Interviewer: The target is a lipocalin-like domain-containing protein from Cytophagales: MTRLLFLLFGLALSAAQCEADVDPELSKLDGKWIMYKIGVGYPPPNGPTELVPTEKETLEIDAKERTLIRKVNGVVTESTKIEIGDHPKSSPNPRLALVFLESKTYSFLRIDETKGEISLYQKCPLEAELADGGTFYYKKQ

The starting nanobody, numbered sequentially rather than by an antibody scheme, is: QVQLVESGGGLVQAGGSLRLSCAASGFTGKIYATYWYRQAPGKEREWVAAIIHLGGRTEYADSVKGRFTISRDNAKNTVYLQMNSLKPEDTAVYYCYVISTNFYWGQGTQVTVSA

Predicted structure:
Amino acid sequence: MTRLLFLLFGLALSAAQCEADVDPELSKLDGKWIMYKIGVGYPPPNGPTELVPTEKETLEIDAKERTLIRKVNGVVTESTKIEIGDHPKSSPNPRLALVFLESKTYSFLRIDETKGEISLYQKCPLEAELADGGTFYYKKQ
Amino acid sequence: QVQLVESGGGLVQAGGSLRLSCAASGFTGKIYATYWYRQAPGKEREWVAAIIHLGGRTEYADSVKGRFTISRDNAKNTVYLQMNSLKPEDTAVYYCYVISTNFYWGQGTQVTVSA
């Protein structure tokens, strides 16, 4: 009765439509972020290991809608649904990841609430891990 | 599809010169920096030079300072490594490493410097 009636009334159980609660880790990402640093993935021991971005890149994250919009110099370059959670191929210690549903990729994520900063590891296909991947660093706007 | 193509490697006598090219195509975002690395047989990859694309700042490993010059041609979306006064210890596979919205390695080009 219940599930068939929901289908008939357009209340079919799509996981996205039935979710009421905002994920606590995702809520920490809510808002606008600007990239301020790039960590080189294969850093030279005696050369530049970090770069300052020369283009304005921003992330606009809506934790309730589970969406991310990336802009470069004000132009949308990515618009995607997102999920957050521990990546199943983490080492023995789970690592928090942000999943980008449109591209079917993930980035390992670090959150520093005290500094209002986050970092995203270079995007990786869901079933893989990248060696020599770099890190993009963002601060809260 | 992103492509990085290195070229310009080859065999050269000590004291000679070569110019390597790293031609980039298919990038959807701006390239922030291009690095050159090299790897000799049985050794770890080592950094050689870097160019930060906006502003054109360059950096070099001590072993190549004064002999190598990294440069960029915006019109061709190509980064060059001019290698002068080559020594046998410069023999290696040279790789470009490009930093954009993602990080990309080229396939490498062989440089062989004979005594």
């Amino acid at each position: 009765m219940t599930r068939l009636l929901f289908l008939l009334f357009g209340l079919a159980l799509s996981a996205a439509q039935c979710e009421a609660d905002v994920d606590p880790e995702l809520s920490k990402l809510d808002g606008k972020w600007i990239m301020y640093k790039i960590g080189v993935g294969y850093p030279p021991p005696n050369g530049p290991t970090e770069l300052v971005p020369t283009e304005k890149e921003t992330l606009e994250i809506d934790a309730k809608e589970r969406t991310l919009i990336r802009k470069v110099n004000g132009v949308v370059t990515e618009s995607t649904k997102i999920e957050i959670g521990d990546h199943p191929k983490s080492s023995p210690n789970p690592r928090l990841a942000l999943v980008f549903l449109e591209s079917k990729t993930y980035s390992f994520l670090r959150i520093d609430e005290t500094k209002g900063e986050i970092s995203l590891y270079q995007k990786c296909p869901l079933e893989a891990e990248l060696a020599d991947g770099g890190t993009f660093y963002y601060k809260k706007q | 599809q992103v492509q990085l193509v290195e070229s310009g490697g080859g065999l050269v006598q000590a004291g000679g010169s070569l110019r390597l090219s790293c031609a980039a195509s298919g990038f959807t975002g701006k390239i922030y920096a291009t690095y050159w690395y090299r790897q000799a047989p049985g050794k770890e990859r080592e950094w050689v030079a870097a160019i930060i694309h906006l502003g054109g700042r360059t950096e070099y490993a001590d072993s190549v300072k004064g002999r190598f010059t990294i440069s960029r041609d915006n019109a061709k979306n190509t980064v060059y490594l001019q290698m002068n006064s080559l020594k046998p210890e410069d023999t290696a596979v040279y790789y470009c490493y490009v930093i954009s919205t993602n990080f990309y390695w080229g396939q490498g080009t062989q440089v062989t410097v004979s005594a």

How does it sit?

Designer: All structures and binding effects here are computed, not measured. The binder's Tyr35, Tyr37, Arg45, Trp47, Tyr97 and Trp105 gather around the target's loop from Val40 to Pro48. CDR1 reaches toward target Pro53 and Glu55, while CDR3 lies against target Ile38, Gln122 and Phe136.

Interviewer: In CDR3, Ser100 and Thr101 both graze target Phe136. How does S100R/T101I change affinity?

Designer: It probably lowers it sharply, and no reliable pose emerges. Larger side chains may crowd this edge, though either mutation could be responsible.

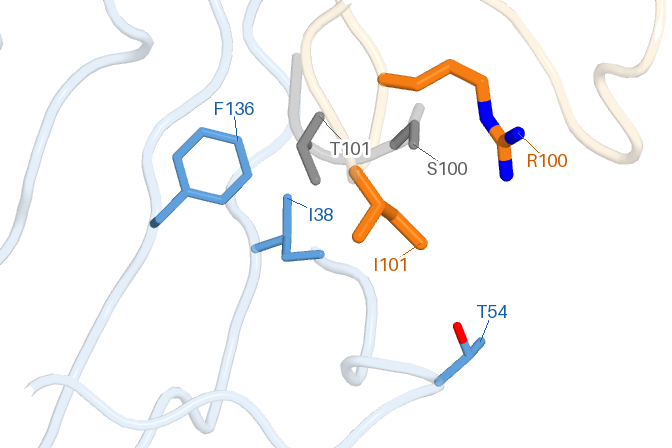
S100R/T101I near target Ile38, Thr54 and Phe136, with old side chains gray, new ones orange and target residues blue. The close-ups each come from a single predicted structure, whose polar contacts are dashed; a bond that most other predictions lack is treated as absent in the text.

Interviewer: CDR3's Phe103 rests on target Ile38, Val40, Gln122, Gly134 and Phe136, with a backbone hydrogen bond to Gln122. Tell me if F103L compromises binding.

Designer: Yes, severely, in the prediction. The variant finds no convincing placement. Leucine stays hydrophobic but presumably cannot cover this patch as a flat ring does.

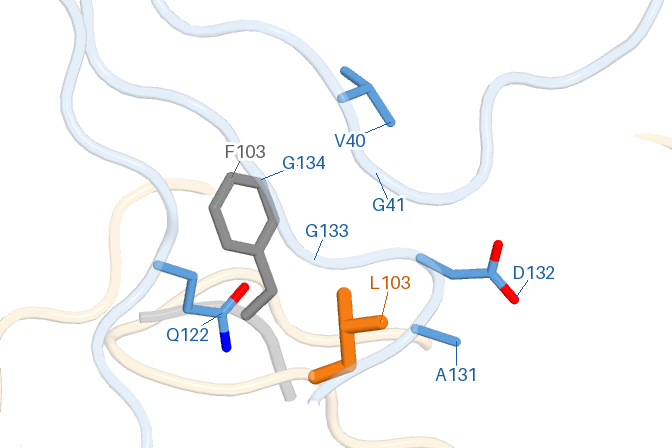
F103L beside target Val40, Gln122 and Gly134.

Interviewer: Y35M/F103Y alters that ring and CDR1's Tyr35, which contacts target Val40, Pro44 and Pro48 and hydrogen-bonds to Pro48's backbone. Should it keep, gain or lose binding?

Designer: It is likely to lose a great deal, with no dependable pose. Methionine lacks Tyr35's ring and hydroxyl, while Tyr103 brings a hydroxyl to a largely nonpolar patch. Either could hurt.

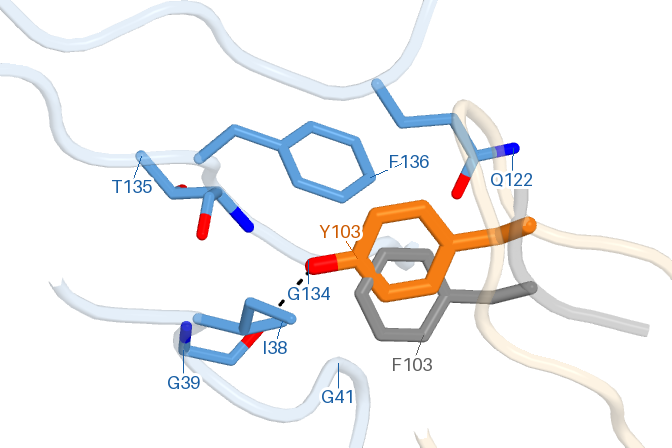
F103Y beside target Ile38, Gln122 and Phe136.

Interviewer: Y35W/R57M/F103L changes the same two positions plus CDR2's Arg57, which brushes target Pro48. Describe how it binds compared with the current lead.

Designer: Far more weakly, by prediction, and its placement is uncertain. F103L does that alone, so we learn little about the other mutations.

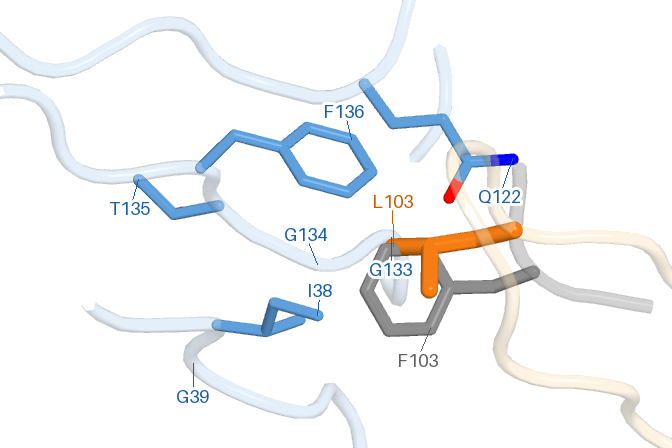
F103L near target Ile38, Gly134 and Phe136.

Interviewer: CDR1's Tyr32 lies against target Ile38 and Pro53. How does Y32N change affinity?

Designer: It probably raises it, giving a new lead. Asn32 hydrogen-bonds to both the side chain and backbone of target Thr54, and binder Lys30 gains a backbone hydrogen bond to target Glu55. A short polar group seems to suit this loop edge better than a bulky ring.

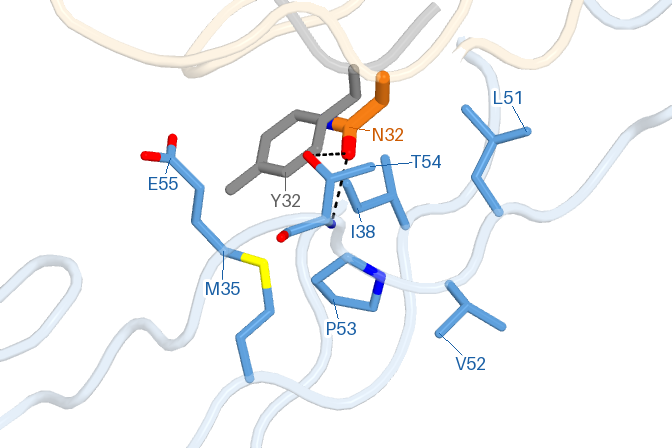
Y32N beside target Ile38, Pro53 and Thr54.

Interviewer: CDR2's Ile52 touches target Pro48. Does I52L compromise binding?

Designer: No, it is predicted to strengthen it, and Leu52 carries forward. It touches the same proline, so the contacts don't explain the gain.

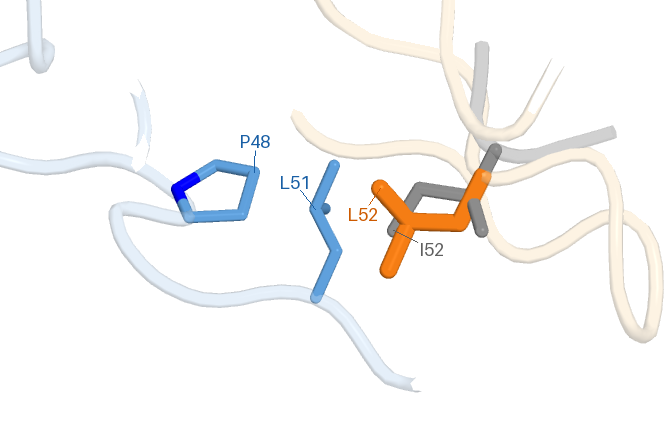
I52L beside target Pro48 and Leu51.

Interviewer: Y35E/S100N/F103I replaces the rings on the target's Pro48 and Ile38 patches, plus the serine near target Phe136. Is binding expected to hold, rise or fall?

Designer: To fall steeply, with no trustworthy pose. Losing both rings and putting a charge against prolines could each contribute.

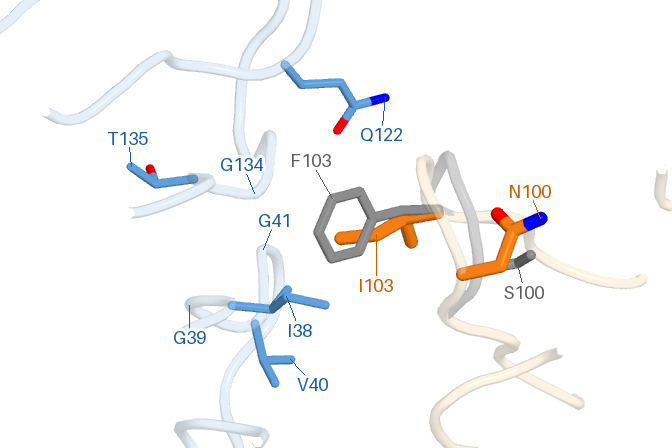
S100N/F103I laid onto the earlier design's pose, near target Ile38, Val40 and Gln122.

Interviewer: CDR1's Gly29 skims target Glu55, while Thr101 and Phe103 still meet target Phe136. How does G29L/T101M/F103Y compare with the current lead?

Designer: It is modelled as binding much more weakly, without a settled pose. Both variants containing Tyr103 fare badly, but neither isolates it.

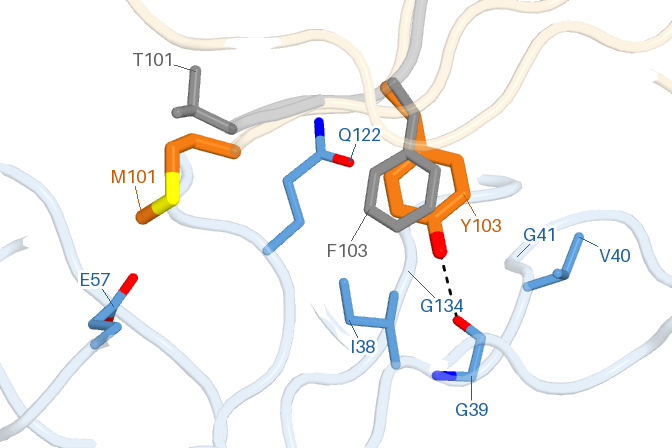
T101M/F103Y near target Ile38, Glu57 and Gln122.

Interviewer: G29R/H53Y/T101D changes that glycine and threonine, along with CDR2's His53, which has no steady contact. What happens to affinity?

Designer: It probably rises greatly, and this becomes the lead. Arg29 forms salt bridges with target Glu55 and Glu57 and leans on Val72. Binder Tyr53 only grazes target Thr54, as Asp101 does target Phe136. A positive charge meeting an acidic patch is a plausible explanation, though the three mutations share the credit.

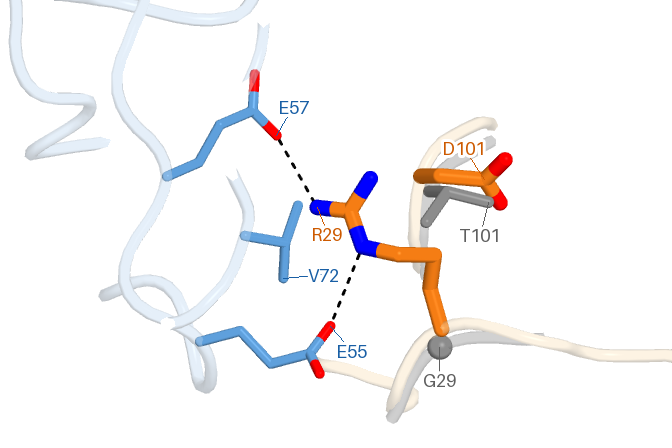
G29R/T101D with target Glu55, Glu57 and Val72.

Interviewer: Tyr35 still bonds to target Pro48's backbone, and Asp101 sits lightly against target Phe136. Tell me if Y35F/D101T compromises binding.

Designer: Yes, predicted binding suffers badly. Phe35 retains the ring's contacts but loses the hydrogen bond, and Thr101 still grazes target Phe136. The missing hydroxyl is a natural suspect, although removing the aspartate may matter too.

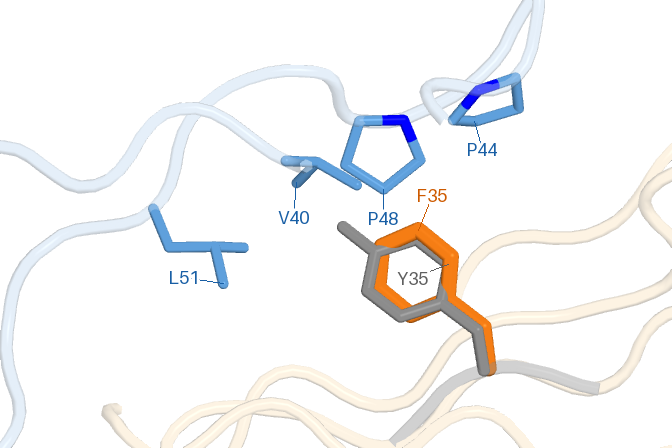
Y35F against target Val40, Pro44 and Pro48.

Interviewer: Asn32 bonds to target Thr54 and touches Ile38, whereas CDR2's Gly55 makes no lasting contact. Should N32D/G55D keep, gain or lose binding?

Designer: It is likely to gain, and both mutations join the lead. Asp32 keeps the hydrogen bonds, and Asp55 stays clear of the target. Binder Ile31 gains a backbone hydrogen bond to target Thr54, and binder Asn102 bonds to target Lys123's backbone. Arg29 picks up target Met35 but loses its Glu55 salt bridge, and Tyr97 loses contacts with target Val40 and Tyr42. The benefit may come from the loops resettling.

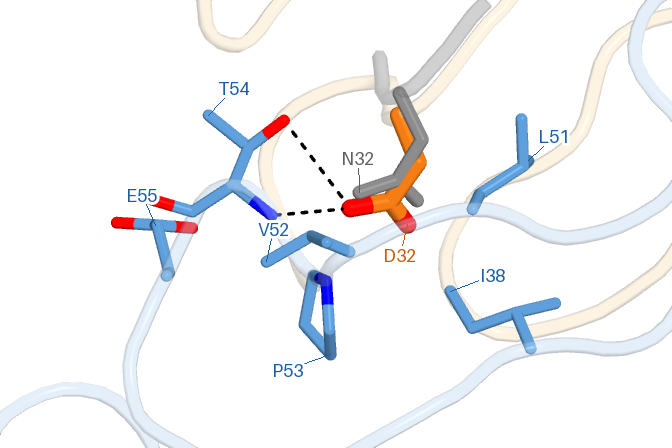
N32D beside target Ile38, Thr54 and Glu55.

Interviewer: CDR3's Tyr97 hydrogen-bonds to target Gly41's backbone, and Asp101 remains near target Phe136. Describe how Y97I/D101M binds against the current lead.

Designer: Much more weakly, the prediction says. Ile97 makes no steady contact, while Met101 reaches target Arg70. Losing the ring or the negative charge could account for it.

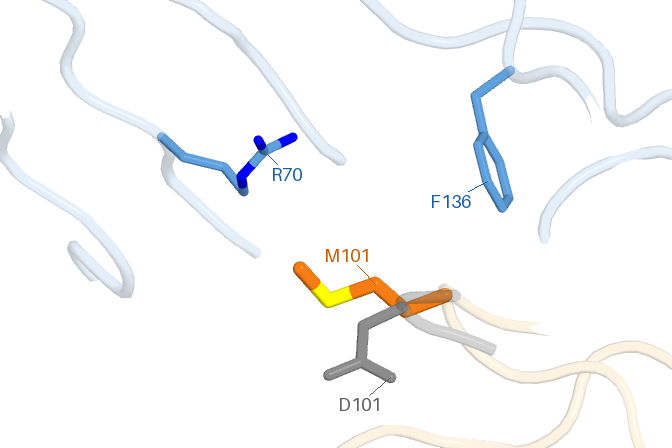
D101M near target Arg70 and Phe136.

Interviewer: Arg29 pairs with target Glu57, Asp32 bonds to target Thr54, and Phe103 covers the target's Ile38 patch. How does R29K/D32N/F103I change affinity?

Designer: It probably lowers it substantially. Lys29 keeps the salt bridge but approaches the like charge of target Arg70. Asn32 loses the bond to the target's backbone. Ile103 packs only against target Gly134, with a backbone bond to Gln122. That shrunken coverage fits the F103L result, but all three may contribute.

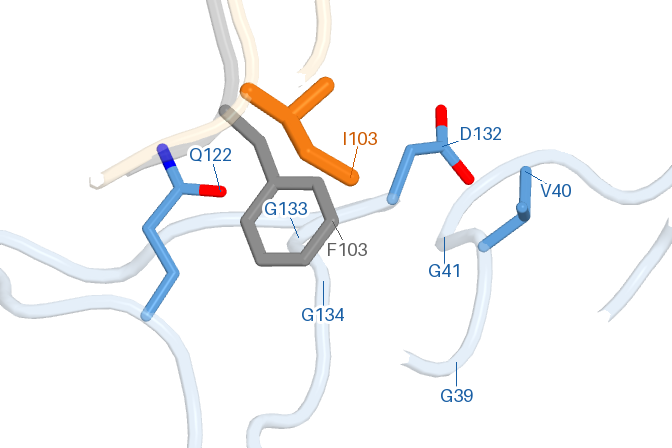
F103I near target Val40, Gln122 and Gly134.

Interviewer: S100D/F103S changes that same ring and the serine skimming target Phe136. Does it compromise binding?

Designer: Yes, predicted binding is weaker, though less drastically than in the other variants at 103. Ser103 makes only a backbone bond to target Gln122, and Asp100 brushes target Ile38 and Phe136. Lost packing probably costs affinity, but the milder decline has no clear explanation.

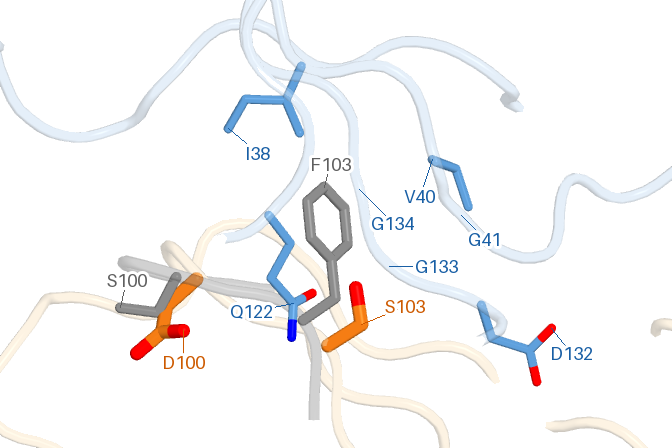
S100D/F103S near target Ile38, Val40 and Gln122.

Interviewer: CDR1's Thr28 brushes target Val72 and Thr77, Tyr97 bonds to target Gly41, and Ser100 grazes target Phe136. Is T28N/Y97F/S100H expected to keep, gain or lose binding?

Designer: It is likely to keep it, so the lead stands. Asn28 loses contact, His100 remains peripheral, and Phe97 trades the hydrogen bond for packing on target Gly133. The hydroxyl at 97 appears dispensable.

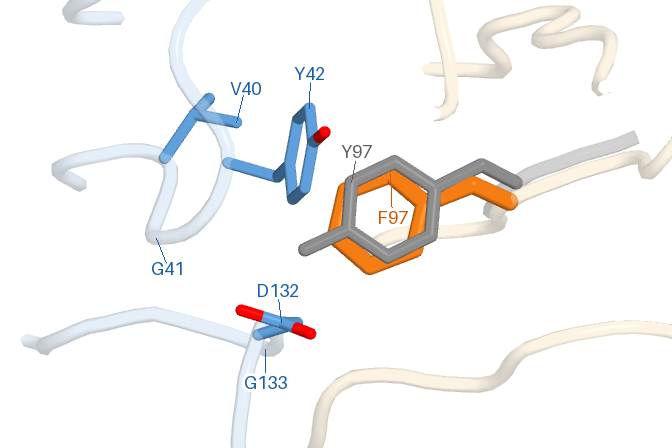
Y97F near target Gly41, Tyr42 and Gly133.

Interviewer: Arg29 meets target Met35, Glu55, Glu57 and Val72, while Tyr35 sits against the target's proline-rich loop. How does R29Y/Y35A compare with the current lead?

Designer: Its predicted binding is far weaker. Neither new residue holds a contact, and binder Lys30 and Ile31 lose their backbone bonds to the target. Removing a salt bridge and a ring together seems to loosen CDR1.

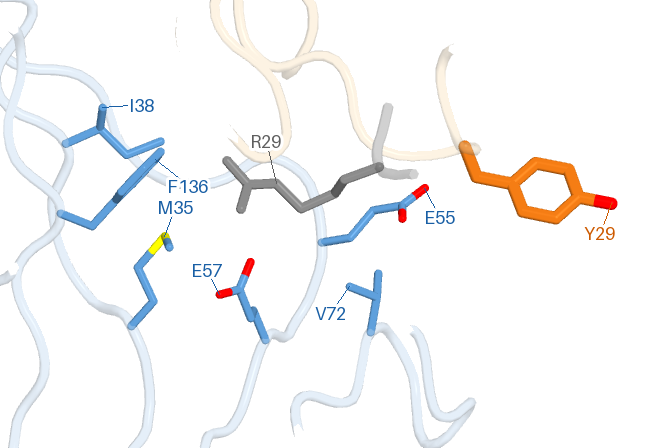
R29Y near target Glu55, Glu57 and Val72.

Interviewer: How does Y97W, replacing the tyrosine bonded to target Gly41, change affinity?

Designer: It probably leaves it unchanged, and the lead stays. Trp97 gives up the hydrogen bond but packs against target Val40, Tyr42 and Gly133. This position seems to accept different aromatic rings.

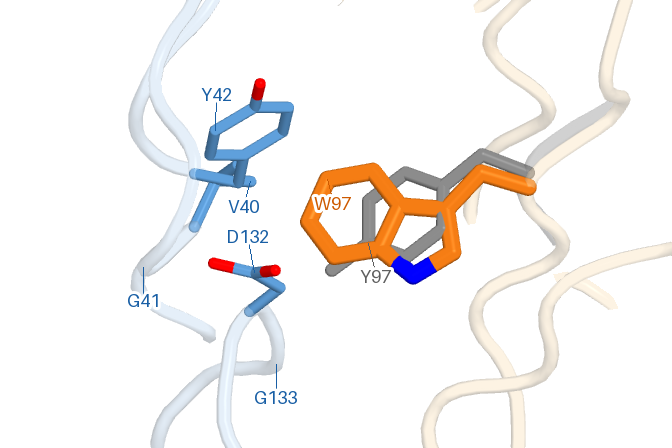
Y97W beside target Val40, Tyr42 and Gly133.

Interviewer: Thr28 only just reaches target Val72 and Thr77. Tell me if T28Q compromises binding.

Designer: No, predicted binding is intact, though no better, so Thr28 stays. Glutamine makes the same glancing contacts, as might be expected at the rim.

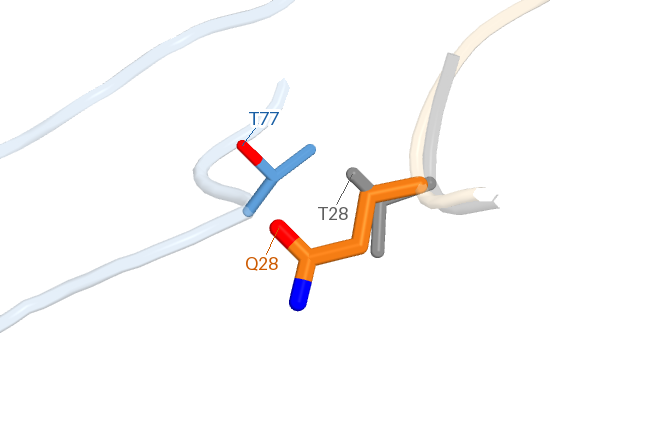
T28Q beside target Thr77.

Interviewer: Which design comes out best overall?

Designer: The one carrying G29R/Y32D/I52L/H53Y/G55D/T101D, with a confidently modelled interface and far better predicted binding than the start: QVQLVESGGGLVQAGGSLRLSCAASGFTRKIDATYWYRQAPGKEREWVAAILYLDGRTEYADSVKGRFTISRDNAKNTVYLQMNSLKPEDTAVYYCYVISDNFYWGQGTQVTVSA

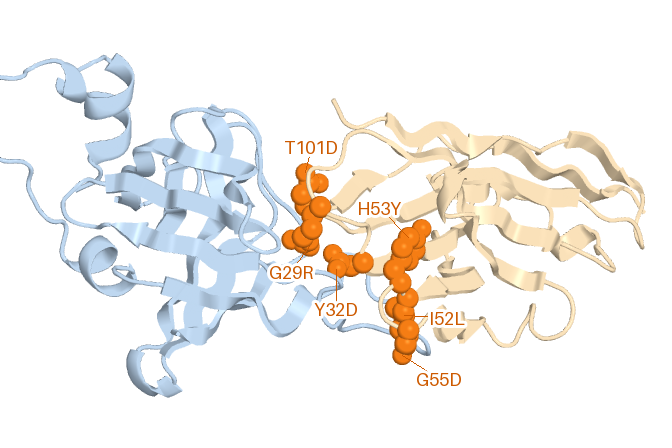
The final complex, with the target pale blue, the binder pale orange and side chains that differ from the start as orange spheres.

Interviewer: What does this target want from a binder?

Designer: The predictions favor tyrosine at binder position 35, offering a ring and a hydrogen bond to the target's proline-rich loop, and phenylalanine at 103, covering the patch around target Ile38 and Phe136. Binder Tyr37, Arg45, Trp47 and Trp105 also hold that loop, though they go untested.

They favor a short hydrogen-bonding residue at 32 facing target Thr54, and leucine over isoleucine at 52. Arginine at 29, facing the target's glutamates, and aspartate at 101 also look useful, although neither is tested alone. Position 97 accepts several aromatics, and 28 tolerates polar swaps.

They argue against replacing Tyr35 or Phe103, even with close relatives. Every variant doing so is predicted to bind worse, though only F103L isolates the effect.